# Side-chain edits in a minibinder against a DUF192 protein

The target is a DUF192 domain-containing protein from Pseudomonadota.

Target sequence: MKRGALYRAGSDQCLVPEASLTATAWERMRGLLGKPALRAGQGLIIDPCPSVHTFGMGYPLDLAFLDSRWRVLKLVRELPPLRWAGCAAARATLELPPGMLDAAGIATGDVLEWRET

Starting binder sequence: LKKLLKKLKKIFKKIKKILKKIEKKFVAYYDKKIAKATSKKKKKKLEEDKENVIDFFAFMRFQANNIIEILQELIN

The two are predicted to dock like this:
């Protein structure tokens, strides 16, 4: 699991200060399962990942589906447990605590940049 | 051991193909029902159900791809 932060592309505007990026197939399969719930300012980027599920989760998630250029294609706010969501054109999926898409000001069409720390 | 891992890898590749075939059948079913729907509310419900099915099969193929990658790493 790589550690880093998520920024709006071409700026110093930090959107998610603790953004982990998956590095292995094991990490992509696990996602957030068996981990403490994400706190404010934390996120998980699963790459490659066109679709996610919330089976085995006890809390809802905010999701952003990103293309290969880190452009936001689709947002799903507060996806409840026992659901799945996807975007066929997406390369990666950003998972956030509920409400954090709005708090970070992330919108469809935004271009994001992950910077390793 | 490597011979068994290569057989398992082939099995998961076949599972991916089967998953895509099943998805196509569900999509065709929903497309037919959506074309016949006379109500905006019923049509919207059917479109949502179709999208959920597509997302489910995409998730299943995503996990199969991860398993195939793990198997290839073990073969190497």
């Amino acid at each position: 699991m790589k550690r880093g932060a998520l920024y709006r592309a071409g700026s110093d505007q930090c959107l998610v200060p603790e953004a982990s990026l998956t590095a292995t197939a094991w990490e992509r399969m696990r996602g957030l399962l068996g981990k403490p719930a994400l706190r404010a300012g934390q996120g998980l980027i699963i790459d490659p990942c066109p679709s996610v599920h919330t089976f085995g989760m006890g809390y809802p998630l905010d999701l952003a589906f990103l293309d290969s250029r880190w452009r936001v294609l689709k947002l799903v706010r507060e996806l409840p447990p026992l659901r799945w969501a996807g975007c066929a054109a997406a390369r990666a999926t950003l998972e956030l605590p509920p409400g954090m898409l709005d708090a970070a000001g992330i919108a469809t069409g935004d271009v994001l940049e992950w910077r390793e720390t | 051991l490597k011979k068994l891992l290569k057989k398992l890898k082939k099995i998961f590749k076949k599972i991916k193909k089967i998953l895509k075939k099943i998805e196509k059948k569900f999509v065709a079913y929903y497309d037919k029902k959506i074309a016949k729907a006379t109500s905006k509310k019923k049509k919207k419900k059917l479109e949502e159900d179709k999208e959920n099915v597509i997302d489910f099969f995409a998730f299943m193929r995503f996990q199969a791809n991860n398993i195939i990658e793990i198997l290839q790493e073990l073969i190497n």

All structures and binding changes described here are computational predictions, not laboratory measurements.

## 1. Asp55 to Tyr

Changing binder Asp55 to Tyr is predicted to boost binding over the starting design. Both residues lie in the binder's second helix, against the target's Trp84–Gly86 strand, and hydrogen bond to target Ser51 and Gly86. Tyrosine adds a hydrogen bond to target Lys74, which loses its salt bridge with binder Glu51. This longer reach may explain the gain, along with new contacts from binder Phe62 and Gln63. The mutant becomes the incumbent, the design on which further edits are made.

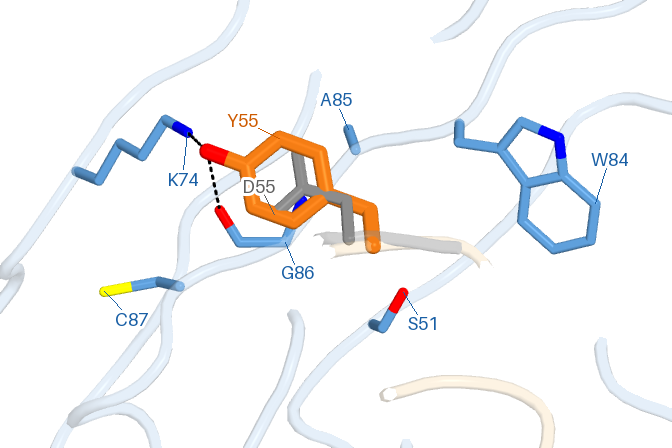
Asp55 (gray) to Tyr (orange), with target residues including Ser51, Lys74 and Trp84 in blue. These views use one predicted model apiece and draw its polar contacts as dashes; some don't hold up in repeat predictions, and the text doesn't count them.

## 2. Asn66 to Tyr

Replacing binder Asn66 with Tyr leaves predicted binding about the same. The ring rests against target Arg28 instead of hydrogen bonding to it, and the residue gains a bond to the backbone of target Pro48. Binder Phe62 and Gln63 lose contacts, possibly offsetting any benefit. Asn66 stays.

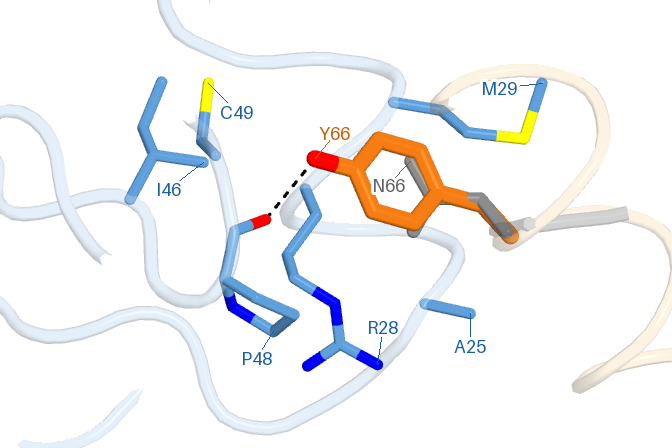
Asn66 to Tyr, near target Ala25, Arg28, Met29 and Pro48.

## 3. Tyr55 to Gly and Gln63 to Ser

Together, binder Tyr55 to Gly and Gln63 to Ser are predicted to diminish binding. Glycine keeps only the backbone hydrogen bond to target Ser51, while serine gives up glutamine's contacts with target Met29. Either shortened side chain could be responsible, and neither edit is kept.

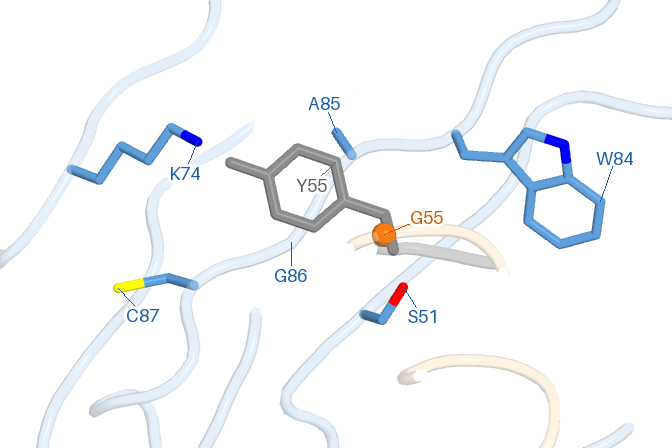
Tyr55 to Gly, with target Ser51, Lys74 and Trp84.

## 4. Tyr55 to Trp

With binder Tyr55 changed to Trp, modelled binding is essentially unchanged. The larger ring extends to target Cys87 and Ala88 but forfeits the hydrogen bond to target Lys74. The even trade suggests that either aromatic ring suits this strand. The incumbent retains tyrosine.

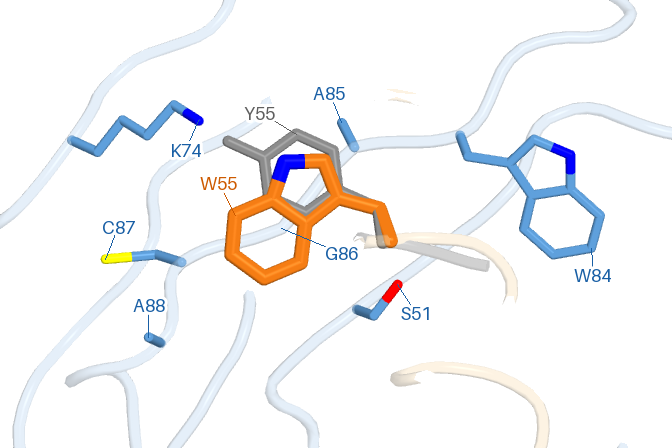
Tyr55 to Trp, beside target Lys74 and Trp84 through Ala88.

## 5. Ile67 to Leu

The binder edit Ile67 to Leu is predicted to be neutral. Both side chains touch target Met29, and their similar size and hydrophobicity probably make them interchangeable here. Ile67 remains.

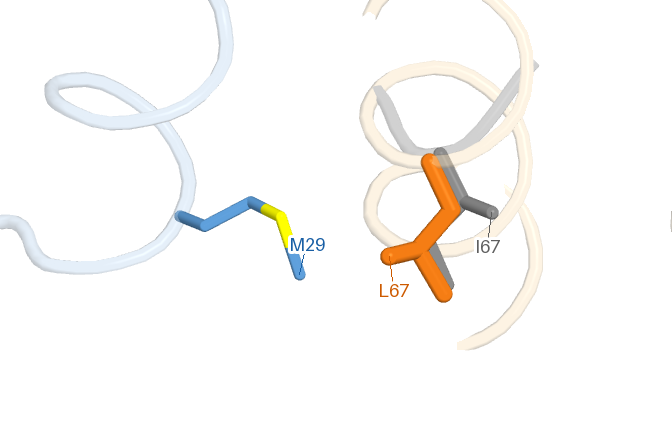
Ile67 to Leu, next to target Met29.

## 6. Gln63 to Met

A predicted boost in binding follows from changing binder Gln63 to Met. Methionine still lies against target Met29, although the hydrogen bond to that residue's backbone disappears, as does the contact between binder Phe62 and target Pro48. No added contact explains the gain, but a nonpolar side chain may be a better partner for the target's methionine. This mutant is the new incumbent.

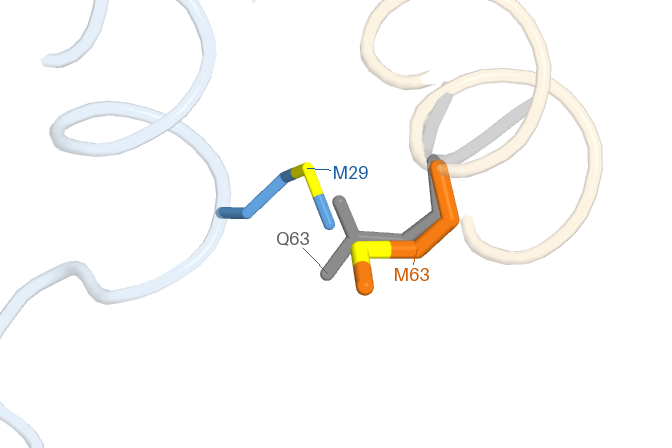
Gln63 to Met, alongside target Met29.

## 7. Phe59 to Tyr

Binder Phe59 to Tyr is predicted to boost binding. The ring stays against target Ser51, His53 and Trp84, loses contact with Val52 and gains a hydrogen bond to His53. The added hydroxyl plausibly gives the histidine a polar partner while preserving most of the aromatic packing. Tyr59 is carried forward.

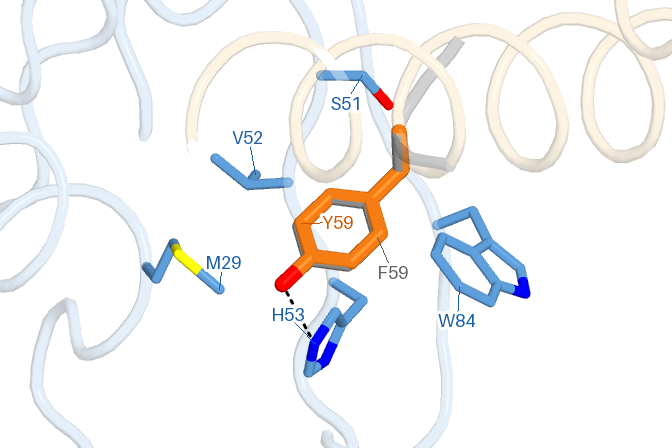
Phe59 to Tyr, with target Ser51, Val52, His53 and Trp84.

## 8. Asn66 to Asp

Changing binder Asn66 to Asp is predicted to diminish binding sharply. A salt bridge replaces the hydrogen bond to target Arg28, which looks favorable in isolation. However, binder Phe62 loses its contacts with target Arg28, Ile46 and Cys49, so the new charge may disturb neighboring packing that matters more. The edit is discarded.

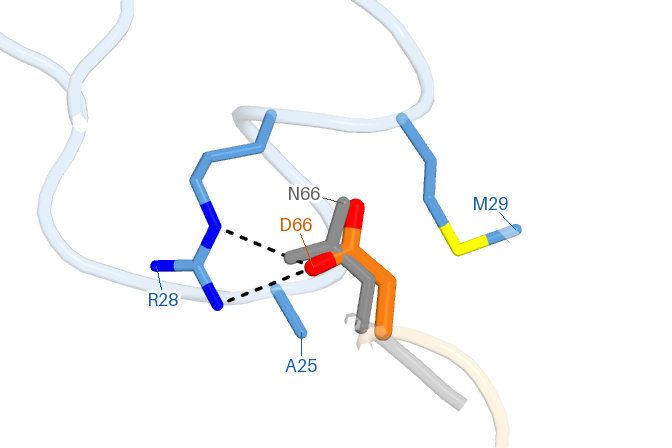
Asn66 to Asp, near target Ala25, Arg28 and Met29.

## 9. Phe62 to Gln

Predicted binding diminishes when binder Phe62 becomes Gln. Phenylalanine nestles among target Arg28, Ile46 and the Pro48–Pro50 loop, whereas glutamine touches only Pro50. A flexible polar side chain apparently cannot fill this space as the ring does. Phe62 is retained.

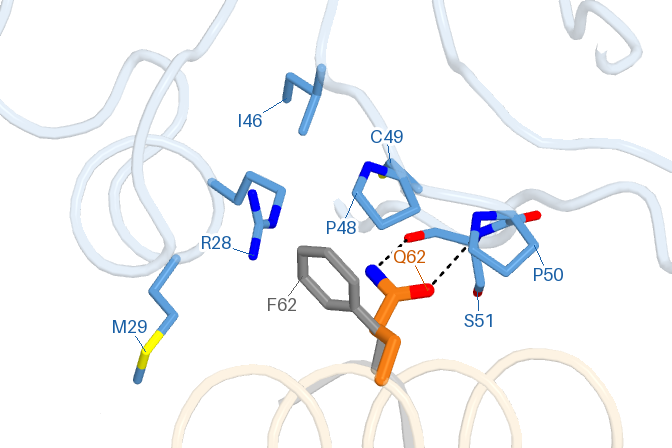
Phe62 to Gln, among target Arg28, Ile46 and Pro48 through Pro50.

## 10. Phe56 to Glu

Replacing binder Phe56 with Glu is predicted to diminish binding. Both residues contact target Trp84, so the difference probably lies in chemistry: a carboxylate is a poorer match for an indole surface than a phenyl ring is. The incumbent stands.

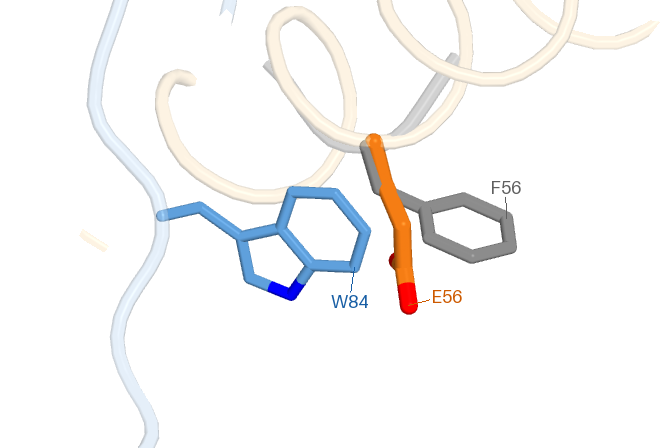
Phe56 to Glu, beside target Trp84.

## 11. Tyr55 to Asn

The binder edit Tyr55 to Asn diminishes predicted binding. Asparagine still contacts target Ser51, Ala85 and Gly86 but no longer reaches Trp84 or Lys74. Binder Glu51 regains its salt bridge with that lysine, apparently too little to make up for the missing ring. Tyr55 stays.

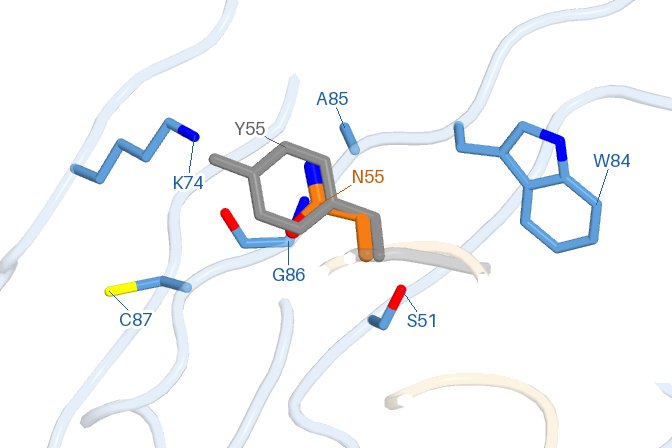
Tyr55 to Asn, with target Lys74, Trp84, Ala85 and Gly86.

## 12. Tyr55 to Gly

Made alone, binder Tyr55 to Gly is predicted to diminish binding greatly. All of this position's contacts with target Lys74 and the Trp84–Gly86 strand vanish, leaving the backbone bond to target Ser51. Glycine may also destabilize the helix. The drop is larger than for mutant 3, but the two are compared with different incumbents. The edit is dropped.

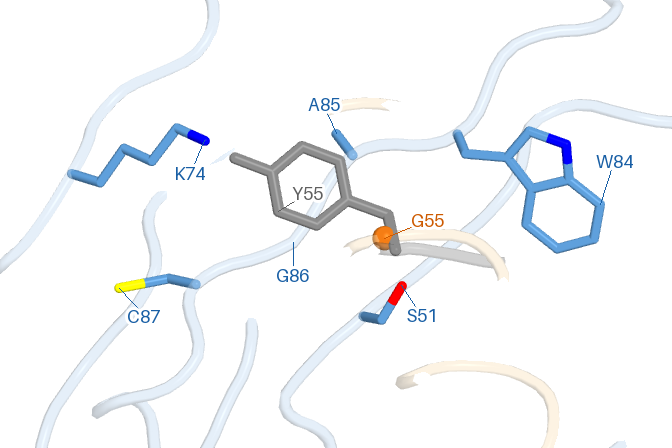
Tyr55 to Gly, near target Ser51, Lys74 and Trp84 through Cys87.

## 13. Tyr59 to Asn

Binding is predicted to hold roughly steady when binder Tyr59 becomes Asn. Asparagine loses target His53 but still touches Trp84 and hydrogen bonds to the backbone of Ser51. That bond may compensate, suggesting that a ring is not essential here. The incumbent keeps Tyr59.

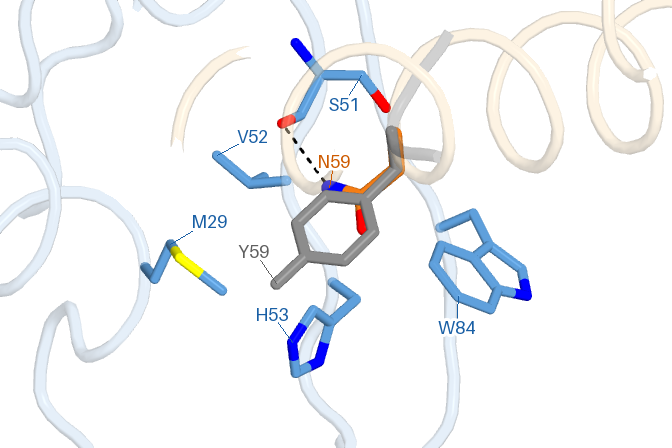
Tyr59 to Asn, with target Ser51, His53 and Trp84.

## 14. Tyr55 to Ser and Phe62 to Tyr

Combining binder Tyr55 to Ser with Phe62 to Tyr is predicted to diminish binding severely. Ser55 no longer reaches target Lys74 or Trp84. Tyr62 gains a hydrogen bond to the backbone of target Arg28 but loses Ile46 and Pro48. The result fits the other small replacements for Tyr55, although the effect of Tyr62 is not isolated. Neither edit is adopted.

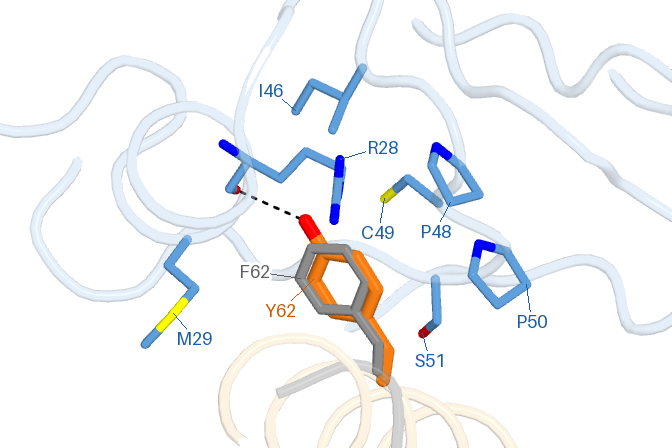
Phe62 to Tyr, among target Arg28, Ile46, Pro48 and Pro50.

## 15. Ile70 to Val

Shortening binder Ile70 to Val makes little difference to computed binding. Valine keeps the contact with target Trp26 and loses the one with Ala25, which therefore seems to contribute little. Ile70 remains.

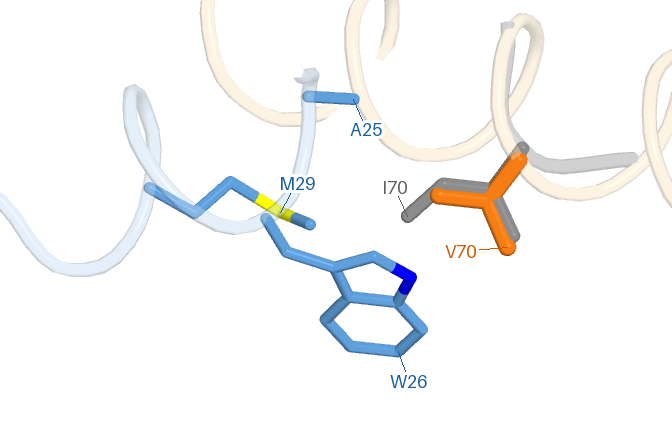
Ile70 to Val, next to target Ala25 and Trp26.

## 16. Ala58 to Ser and Tyr59 to Ser

The paired binder edits Ala58 to Ser and Tyr59 to Ser are predicted to diminish binding steeply. Both serines hydrogen bond to target Ser51, but the ring's contacts with target His53 and Trp84 are gone. Binder Tyr55 also loses its backbone bond to target Ser51, and binder Phe62 loses some packing. The new polar bonds seem unable to repay these losses, though neither edit can be singled out. Both are discarded.

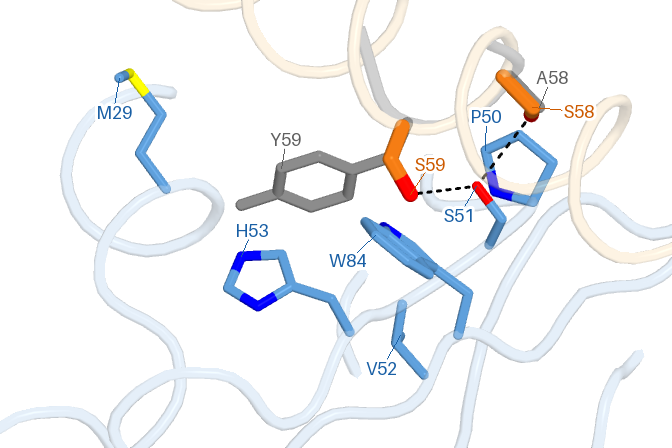
Ala58 to Ser and Tyr59 to Ser, with target Pro50, Ser51, His53 and Trp84.

## 17. Lys45 to Arg and Ala58 to Met

Together, binder Lys45 to Arg and Ala58 to Met are predicted to boost binding. Alanine only grazes target Ser51, whereas methionine lies across Pro50, Ser51 and Gly86 through Ala88. Binder position 45 makes no lasting target contact before or after. The added packing is thus the likelier cause, although neither edit is tested alone. Both enter the incumbent.

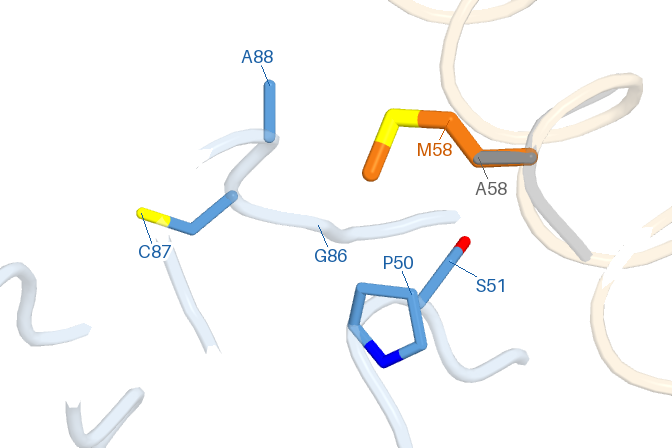
Ala58 to Met, with target Pro50, Ser51 and Gly86 through Ala88.

## 18. Ile22 to Leu

Changing binder Ile22 to Leu has no appreciable effect on predicted binding. The position lies in the first helix, and neither residue has a steady partner on the target, consistent with the neutral result. Ile22 is kept.

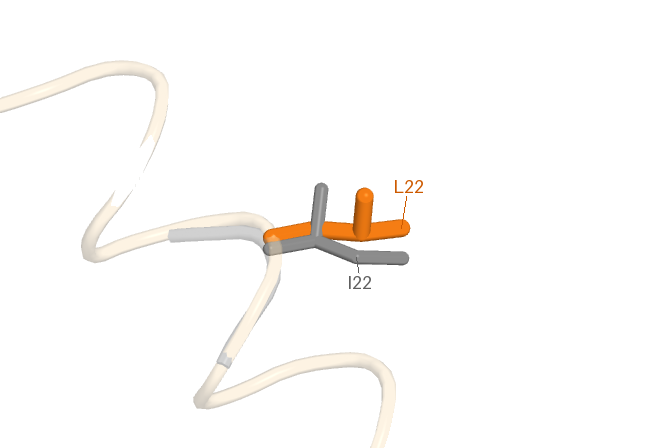
Ile22 to Leu, with no target residue near enough to draw.

## Final design and target preferences

The best design is mutant 17, which carries Lys45 to Arg, Asp55 to Tyr, Ala58 to Met, Phe59 to Tyr and Gln63 to Met. It is predicted to bind far better than the starting design, and its interface is modelled with confidence.

Final binder sequence: LKKLLKKLKKIFKKIKKILKKIEKKFVAYYDKKIAKATSKKKKKRLEEDKENVIYFFMYMRFMANNIIEILQELIN

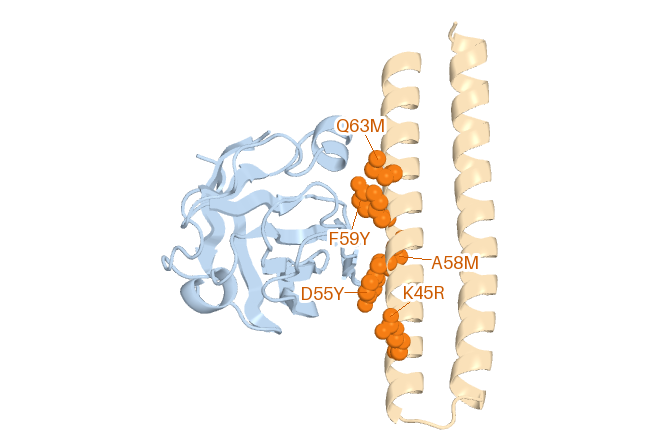
The final complex, with the target in pale blue, the binder in pale orange and side chains that differ from the start as orange spheres.

The predictions favor a binder whose second helix presents large aromatic and nonpolar side chains. Binder position 55 is best served by Tyr or Trp along the target's Trp84–Gly86 strand, position 56 by Phe against target Trp84, and position 62 by Phe against the target's Pro48–Pro50 loop. Methionine is favored at 63, facing target Met29, and probably at 58, where it spans target Pro50 and Ala88. At 59, Tyr bonding to target His53 improves on Phe, and Asn does about as well as Tyr.

Further along, binder Asn66 and the unedited Glu69 engage target Arg28, while binder Ile70 covers target Ala25 and Trp26. This end tolerates Tyr at 66, Leu at 67 and Val at 70. The predictions argue against small residues at 55, Glu at 56, Gln at 62, Asp at 66 and paired serines at 58 and 59. They also caution against gaining a hydrogen bond or salt bridge at the cost of extensive aromatic packing.